Designing a minibinder for an archaeal LexA-type domain

The surface this binder covers is a patchwork of helices and loops, with aromatic and aliphatic side chains lying among charged groups and exposed backbone. It belongs to a LexA repressor DNA-binding domain-containing protein from a Thermoplasmatales archaeon. Every structure and binding outcome here is computed, not measured.

The target: MALSSRYHLSHNIRQTSLIAFGEEFPHLGKRQYEVLKCIRDLNHHGIYPTDREIAKYLGYADPNRVRPRRHELMQYGLITEAGKKICPVSGRLAITWKISSRILDKIDMILKMREEVRE

The starting binder, 68 residues long: QSAAERREDEYWRAAINLLLAMQEYYEAMASGASEREIRRAEREVERRLREFERAKERLEEEDEDEDD

Predicted structure:
Amino acid sequence: MALSSRYHLSHNIRQTSLIAFGEEFPHLGKRQYEVLKCIRDLNHHGIYPTDREIAKYLGYADPNRVRPRRHELMQYGLITEAGKKICPVSGRLAITWKISSRILDKIDMILKMREEVRE
Amino acid sequence: QSAAERREDEYWRAAINLLLAMQEYYEAMASGASEREIRRAEREVERRLREFERAKERLEEEDEDEDD
Repeated sequence: MALSSRYHLSHNIRQTSLIAFGEEFPHLGKRQYEVLKCIRDLNHHGIYPTDREIAKYLGYADPNRVRPRRHELMQYGLITEAGKKICPVSGRLAITWKISSRILDKIDMILKMREEVRE
Repeated sequence: QSAAERREDEYWRAAINLLLAMQEYYEAMASGASEREIRRAEREVERRLREFERAKERLEEEDEDEDD
């Protein structure tokens, strides 16, 4: 194998391989991870949660424990608005959340990078 | 939204863009895409890597300048 020639042309790509890239990938905080994983798990079952539903599933009494983390995840591009529904917790119309379609096939890897660093 | 928050957002977005570009490159290689397609994907990875490194630098500069 002509490693030196191919290695030189692909040096940045090899240095940023998925395993090595995990060391350079930004790290989710604990609460960000909890919220993102909750959304991923619910979306996998066809449920698009509101902030209050996320809070309920995580055992938080106050949805304001969720909203800043949810906002950050949206700004990062990890989640997007899925639509609106009558929230079963509040009885009021609320925005629902989904994993961004851009990264849906990569969400498990993104979450796993966090776990491997944590170990 | 503060300047610190904007730079953190940019850093995350740049990281995601680089991740996606890397996946496209590896998929092109694995699928036997044309040399032109592979070079295009490789240039995209290089572009996104530069954007990621700049976003990281801007984040570190803000830590020095931010009052809050």

The binder's first helix makes most of the contacts. Its W12 lies against target F25, P26, H27, L28, Y76 and L78, while its L18, L19 and M22 gather around target F21. The second helix reaches target I13 and E24. Each variant is made from, and compared with, the best design so far, called the parent sequence.

1. Q: The binder's I16, in the first helix, rests against target L78. How does a variant with I to H at position 16 bind? A: It is predicted to bind far more weakly, so the parent sequence stays. No reliable pose emerges, but a polar imidazole ring is probably a poor partner for the target's greasy leucine.

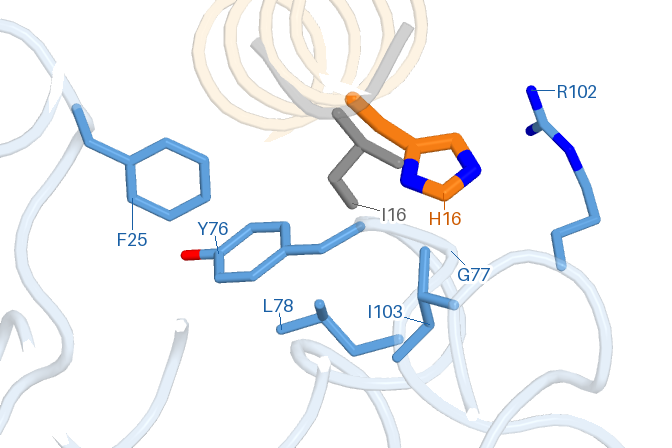
I to H at position 16, overlaid on the parent's pose near target Y76, L78 and I103, with the old side chain gray, the new one orange and target residues blue. In every panel, a dashed line is a polar contact in that particular model; the text goes by what most predictions agree on, which may be fewer bonds.

2. Q: In the binder's first helix, Y11 hydrogen-bonds to the backbone of target E24 and leans on target P26. Is binding lost with Y to T at position 11? A: No, predicted binding improves, and this becomes the parent sequence. T11 makes no lasting target contact, though binder E42 now meets target L9. The local contacts do not explain the gain, but the tyrosine's hydrogen bond appears dispensable.

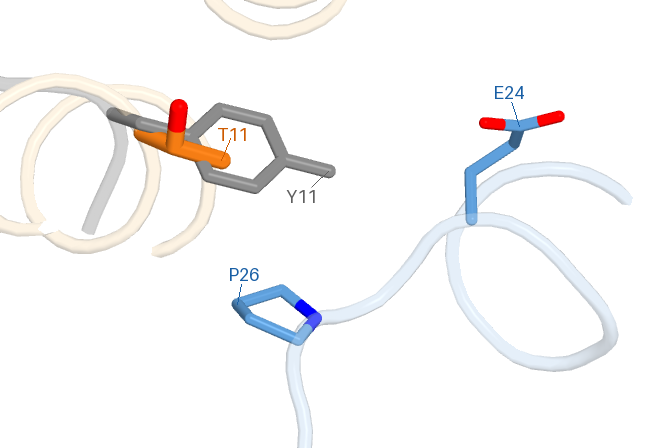
Y to T at position 11, beside target E24 and P26.

3. Q: The binder's E35, in the second helix, only grazes target L3 and R6. Does E to Y at position 35 favor or disfavor binding? A: It disfavors binding in the prediction and is dropped. The tyrosine finds no steady partner on the target. Removing the negative charge may cost a loose attraction to target R6.

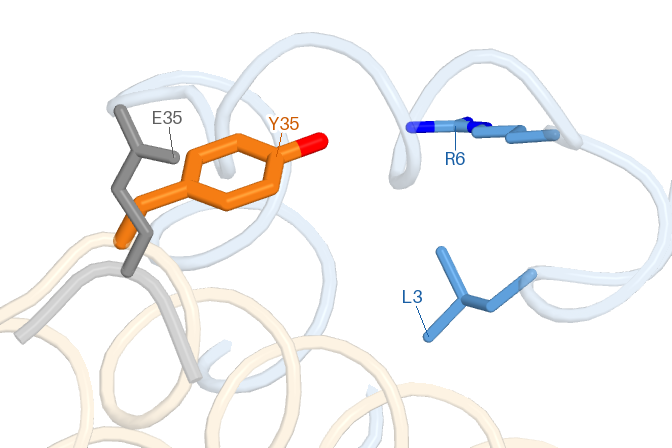
E to Y at position 35, with target L3 and R6.

4. Q: M22, in the binder's first helix, sits against target S17 and F21. Does M to Q at position 22 make the binder less sticky? A: No, it is predicted to be about equally sticky, and the parent sequence keeps methionine. Q22 touches target L18 and F21. Binder Y25 also picks up target R14, while binder E42 leaves target L9. Glutamine's similar length may let it cover the aromatic ring about as well.

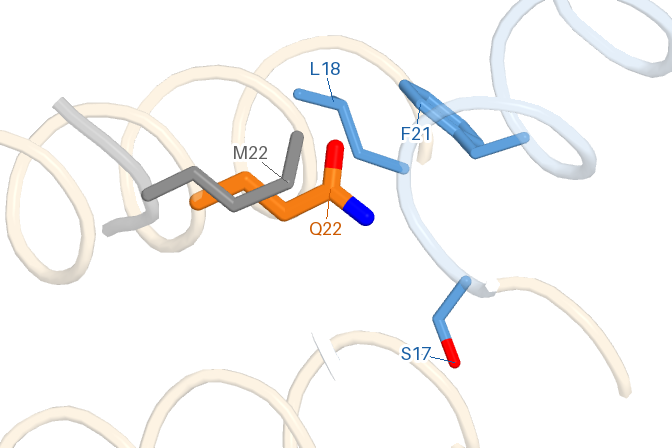
M to Q at position 22, with target S17, L18 and F21.

5. Q: From the first helix, binder L19 reaches target F21, F25, K106 and M109. What does L to V at position 19 mean for binding? A: Reduced binding is predicted, so leucine stays. Valine keeps target F21 and K106 but loses F25 and M109. It is probably too short to span this patch, and it also suits a helix less well.

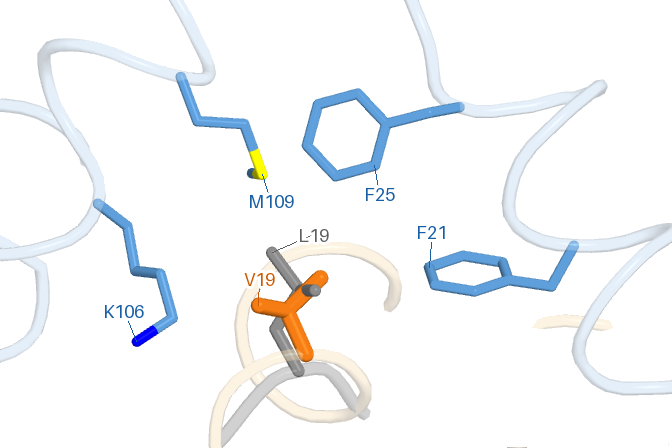
L to V at position 19, among target F21, F25, K106 and M109.

6. Q: The binder's D9, early in the first helix, brushes target Q75 and Y76. Does D to F at position 9 gain or lose affinity? A: It loses predicted affinity and is set aside. The ring lies against target E72, Q75 and Y76, but the binder shifts and its E8 loses target Y76. The added bulk seems to make contacts at the expense of the existing fit.

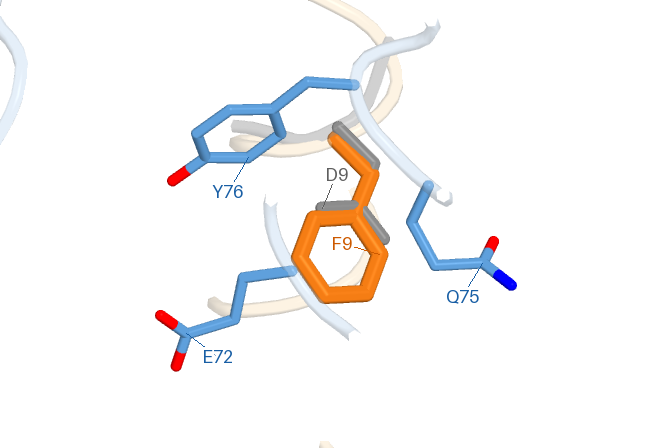
D to F at position 9, with target E72, Q75 and Y76.

7. Q: Binder Q23, in the first helix, hydrogen-bonds to target D105 and touches target K106, while binder I38, in the second, meets target R6. How does the variant with Q to Y at position 23 and I to Q at position 38 compare? A: Its predicted binding is far weaker, and neither substitution is kept. The binder cannot be placed with confidence. A bulky ring at position 23 or lost hydrophobic contact at position 38 could be responsible, but the two cannot be separated.

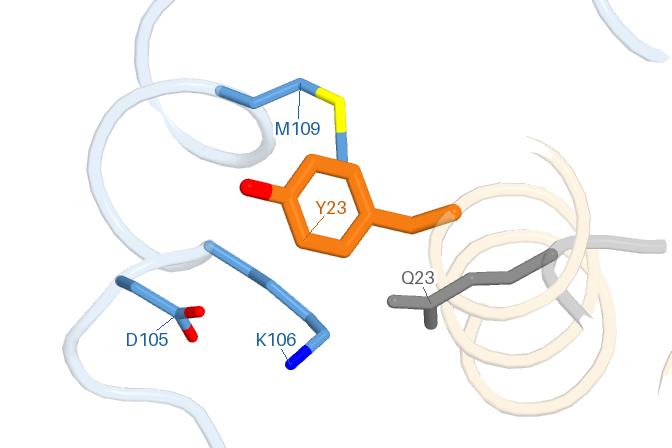
Q to Y at position 23, with target D105, K106 and M109.

8. Q: The binder's D9 still makes only glancing contact with target Q75 and Y76. Is binding lost with D to S at position 9? A: No, the model shows a gain, and S9 joins T11 in the parent sequence. Serine settles against target Q75, and binder Y26 gains contact with target L18. A small, uncharged side chain may fit here more easily than either aspartate or phenylalanine.

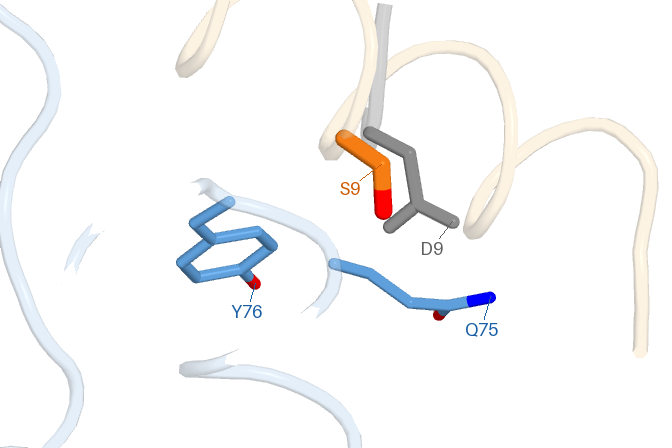
D to S at position 9, beside target Q75 and Y76.

9. Q: E46, in the binder's second helix, has no consistent contact with the target. Does E to Q at position 46 help or hinder binding? A: It greatly hinders predicted binding and is not kept. Q46 hydrogen-bonds to the backbone of target N12, and the pose changes. Binder E5 forms a salt bridge with target R31, and binder S9 hydrogen-bonds to target Q32 and E72. However, binder W12 loses target F25 and P26, and binder E8 loses target Y76. The new polar links probably cannot repay that lost packing.

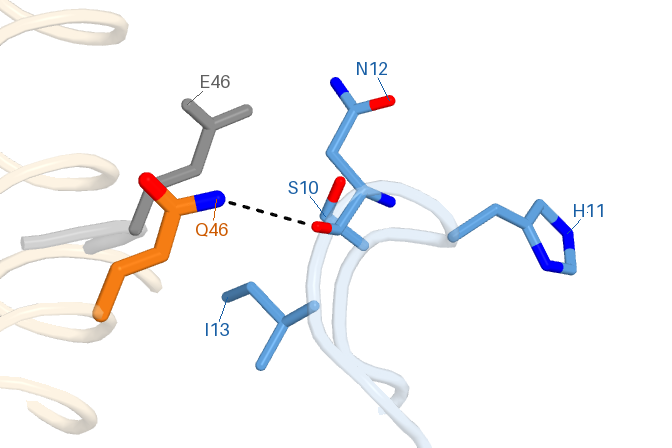
E to Q at position 46, near target S10, H11, N12 and I13.

10. Q: The binder's Q1, in the loop at its N-terminus, just reaches target Q75. Is the binder less sticky with Q to Y at position 1? A: Yes, it is modelled as far less sticky, and glutamine stays. Tyrosine contacts target P68 and E72, hydrogen-bonding to the latter. The binder moves, bringing its L49 onto target S17 and breaking its R13 hydrogen bond to the backbone of target M74. The new grip at the tip may pull it out of a better position.

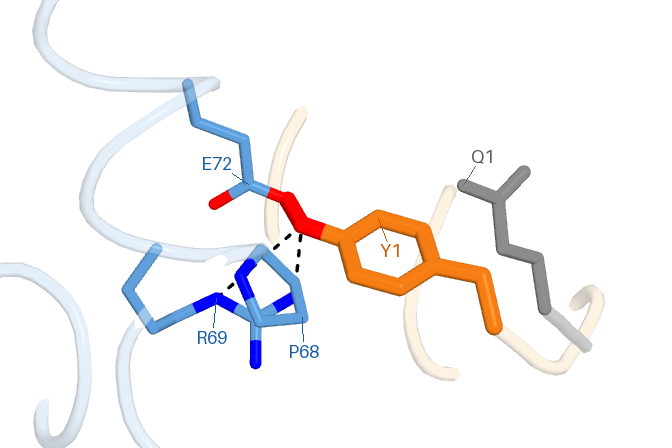
Q to Y at position 1, with the parent overlaid on the variant's pose near target P68, R69 and E72.

11. Q: In the first helix, binder E8 touches and hydrogen-bonds to target Y76, and binder W12 contacts target F25 through L28, Y76 and L78. What follows from E to W at position 8 together with W to F at position 12? A: Greatly reduced binding is predicted, so both are dropped. W8 lies on target P26 instead of Y76, F12 misses target H27, and binder R13 loses its bond to the backbone of target M74. The smaller ring may fill the site less well, though either substitution could drive the loss.

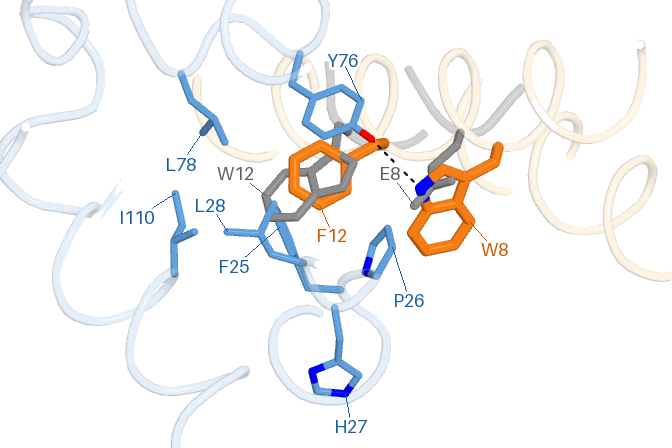
E to W at position 8 and W to F at position 12, with target F25, P26, H27, L28, Y76 and L78.

12. Q: Back at the N-terminus, binder Q1 lightly touches target Q75. Does Q to D at position 1 raise or lower affinity? A: It lowers computed affinity sharply, and the parent sequence stands. Aspartate ends up near the similarly charged target E72 in a shifted pose. Binder L20, E42 and L49 gain contacts, but hydrogen bonds from binder R13 to target M74 and from binder N17 to target R102 disappear. Repulsion may contribute, although neutral tyrosine also fares badly here, which points to the shift as a shared cause.

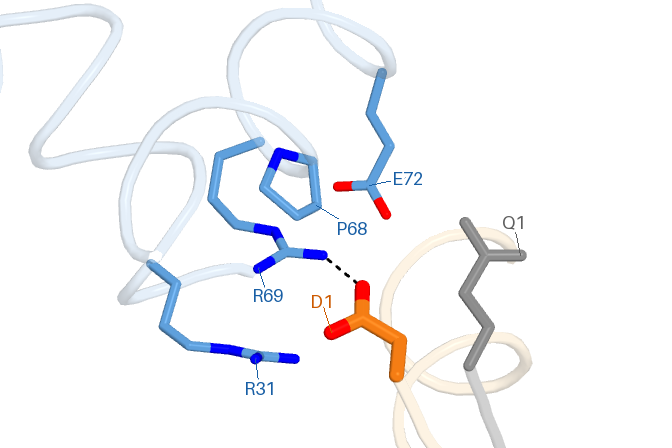
Q to D at position 1, with the parent overlaid on the variant's pose near target R31, P68, R69 and E72.

13. Q: Binder R13, in the first helix, hydrogen-bonds to the backbone of target M74 and Q75 and lies along target Y76. Binder F52, in the second, covers target F21 and E24. How does binding compare with R to F at position 13 and F to A at position 52? A: It is predicted to be far weaker, and neither substitution carries forward. There is no trustworthy pose to inspect. Phenylalanine cannot make arginine's side-chain hydrogen bonds, and alanine cannot cover what a ring does, so either change could matter.

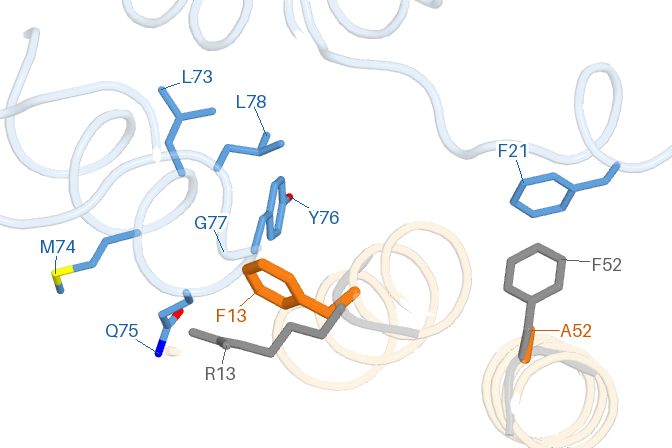
R to F at position 13 and F to A at position 52, overlaid on the parent's pose with target F21, M74, Q75 and Y76.

14. Q: With T11 and S9 now in the binder, its I16 still rests on target L78. Is binding lost with I to H at position 16 in this background? A: Yes, predicted binding again falls steeply, and isoleucine stays. Once more the pose is uncertain. The repeat strengthens the inference that this spot prefers a nonpolar side chain.

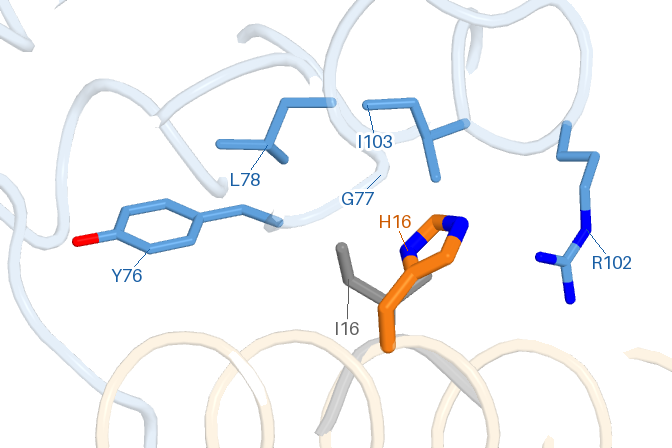
I to H at position 16, overlaid on the parent's pose near target G77, L78, R102 and I103.

15. Q: Binder Q1 skims target Q75, and binder S9 sits against the same residue. Does Q to M at position 1 with S to Q at position 9 favor or disfavor binding? A: The pair disfavors modelled binding and is left behind. M1 still only skims target Q75, while Q9 touches target Q75 and Y76. Binder T11 and Y25 gain target P26 and I13, respectively. These added contacts do not explain the decline. A preference for a small residue at position 9 would fit, but the methionine may also matter.

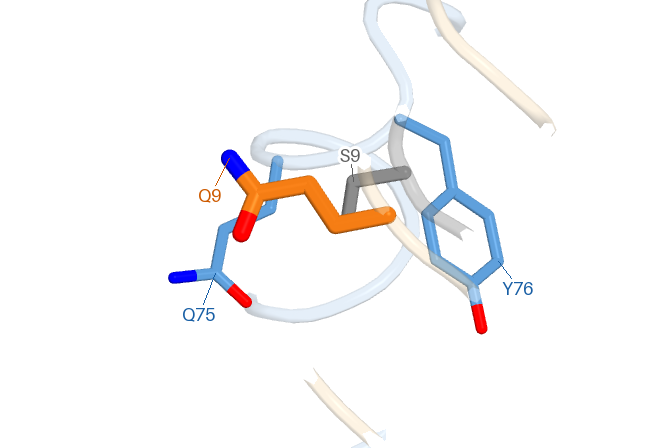
S to Q at position 9, beside target Q75 and Y76.

16. Q: The binder's L18, midway along the first helix, presses on target F21. Does L to I at position 18 make the binder less sticky? A: Yes, far less sticky by prediction, so leucine is retained. Isoleucine still touches target F21, but the binder repositions. Its S9 gains hydrogen bonds to target E72 and Y76, its W12 trades target F25 and P26 for G29, and its E8 leaves target Y76. Branching closer to the backbone may change how the whole helix sits.

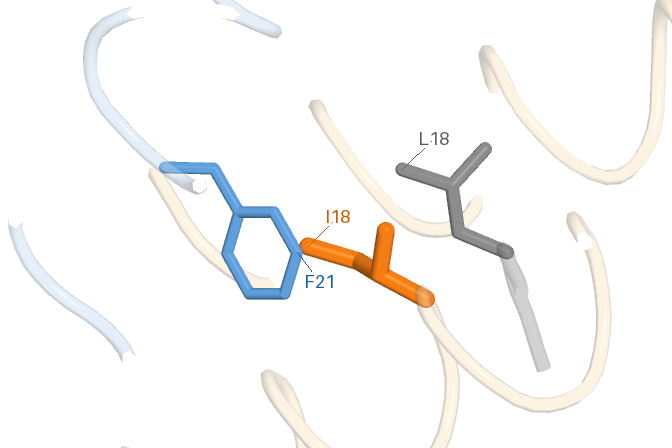
L to I at position 18, with target F21.

17. Q: L49, in the binder's second helix, has no stable partner on the target. What is the consequence of L to I at position 49? A: Predicted binding is essentially unaltered, and the parent sequence keeps leucine. Isoleucine reaches target L3 and Y7, but these contacts seem to add little. The same swap that is costly at position 18 is tolerated here, perhaps because this position is more peripheral.

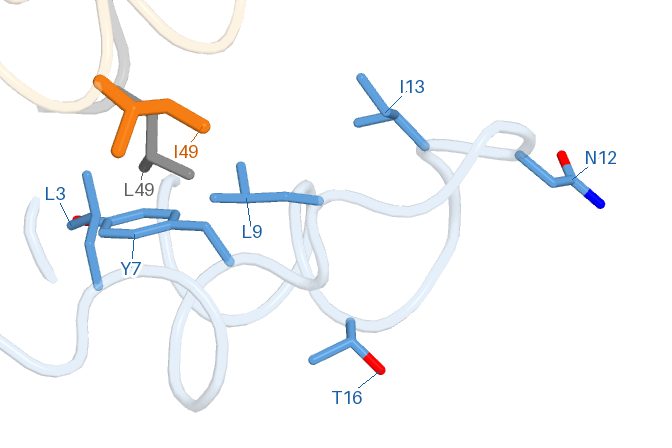
L to I at position 49, near target L3, Y7, L9 and I13.

18. Q: In the first helix, binder T11 has no regular target contact, and binder Q23 lies against target K106. Does T to F at position 11 with Q to E at position 23 gain or lose affinity? A: It gains predicted affinity, and both substitutions enter the parent sequence. F11 rests on target P26, and E23 stays against target K106. Binder L20 gains target I103, while binder A15 loses target F21. Aromatic rings pair well with proline, and glutamate may benefit from the nearby lysine, though no salt bridge appears. Neither substitution can be credited alone.

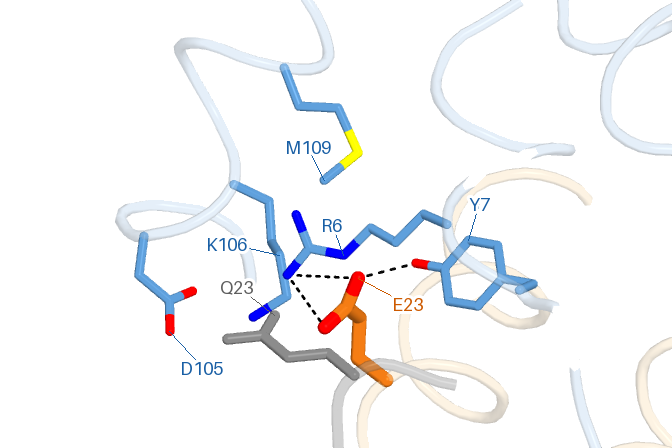
Q to E at position 23, near target R6, D105, K106 and M109.

19. Q: Also in the first helix, binder E8 touches target Y76, and binder L20 nestles against target R102 and I103. How does the variant with E to D at position 8 and L to E at position 20 bind? A: It is expected to bind more weakly and is not adopted. D8 keeps target Y76, while E20 forms a salt bridge with target R102 but loses target I103. Binder W12 and I16 gain target I110 and I103, respectively, and binder E23 comes near the like-charged target D105. Lost nonpolar packing and crowded negative charges may outweigh the bridge, though the shorter residue at position 8 could contribute.

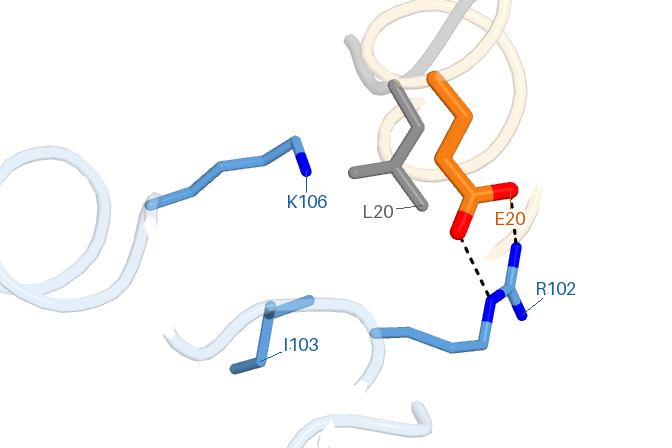
L to E at position 20, with target R102, I103 and K106.

The best design overall is variant 18, which differs from the start by D to S at position 9, Y to F at position 11 and Q to E at position 23. It is predicted to bind far better than the starting binder, and its interface is modelled with confidence.

Its sequence: QSAAERRESEFWRAAINLLLAMEEYYEAMASGASEREIRRAEREVERRLREFERAKERLEEEDEDEDD

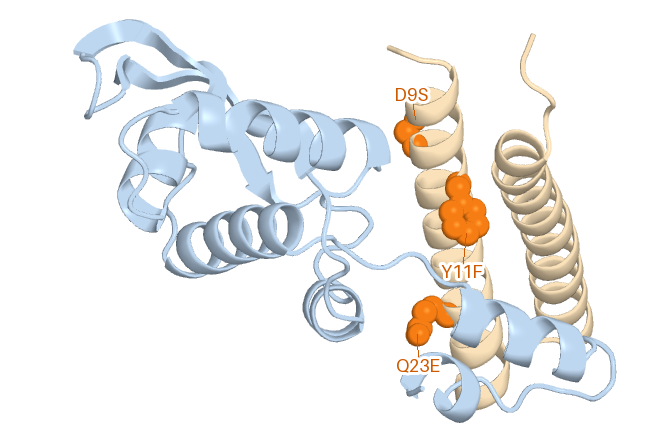
The whole final complex, with the target pale blue, the binder pale orange and the side chains that differ from the start shown as orange spheres.

So what does this target want? The predictions favor a helix with a largely nonpolar face: tryptophan at binder position 12 spanning target F25, P26 and Y76, isoleucine at 16 against target L78, leucines at 18 and 19 around target F21, and leucine at 20 beside target I103. Around that core, binder R13 hydrogen-bonds to the target backbone, binder N17 to target R102, and binder F52 and K56 meet target E24 through packing and a salt bridge. Positions 12, 13, 20 and 52 are changed only in pairs, and 17 and 56 not at all, so their individual importance is less certain.

At the binder's edges, the predictions favor a small, neutral serine at position 9, and phenylalanine at 11 combined with glutamate at 23. They tolerate glutamine at 22 and isoleucine at 49. They disfavor histidine at 16, the beta-branched replacements at 18 and 19, tyrosine or aspartate at 1, and the neutral replacements tried for the glutamates at 35 and 46. Above all, they warn against new contacts that come with a displaced helix, especially when binder W12 leaves target F25 and P26 or binder R13 lets go of target M74.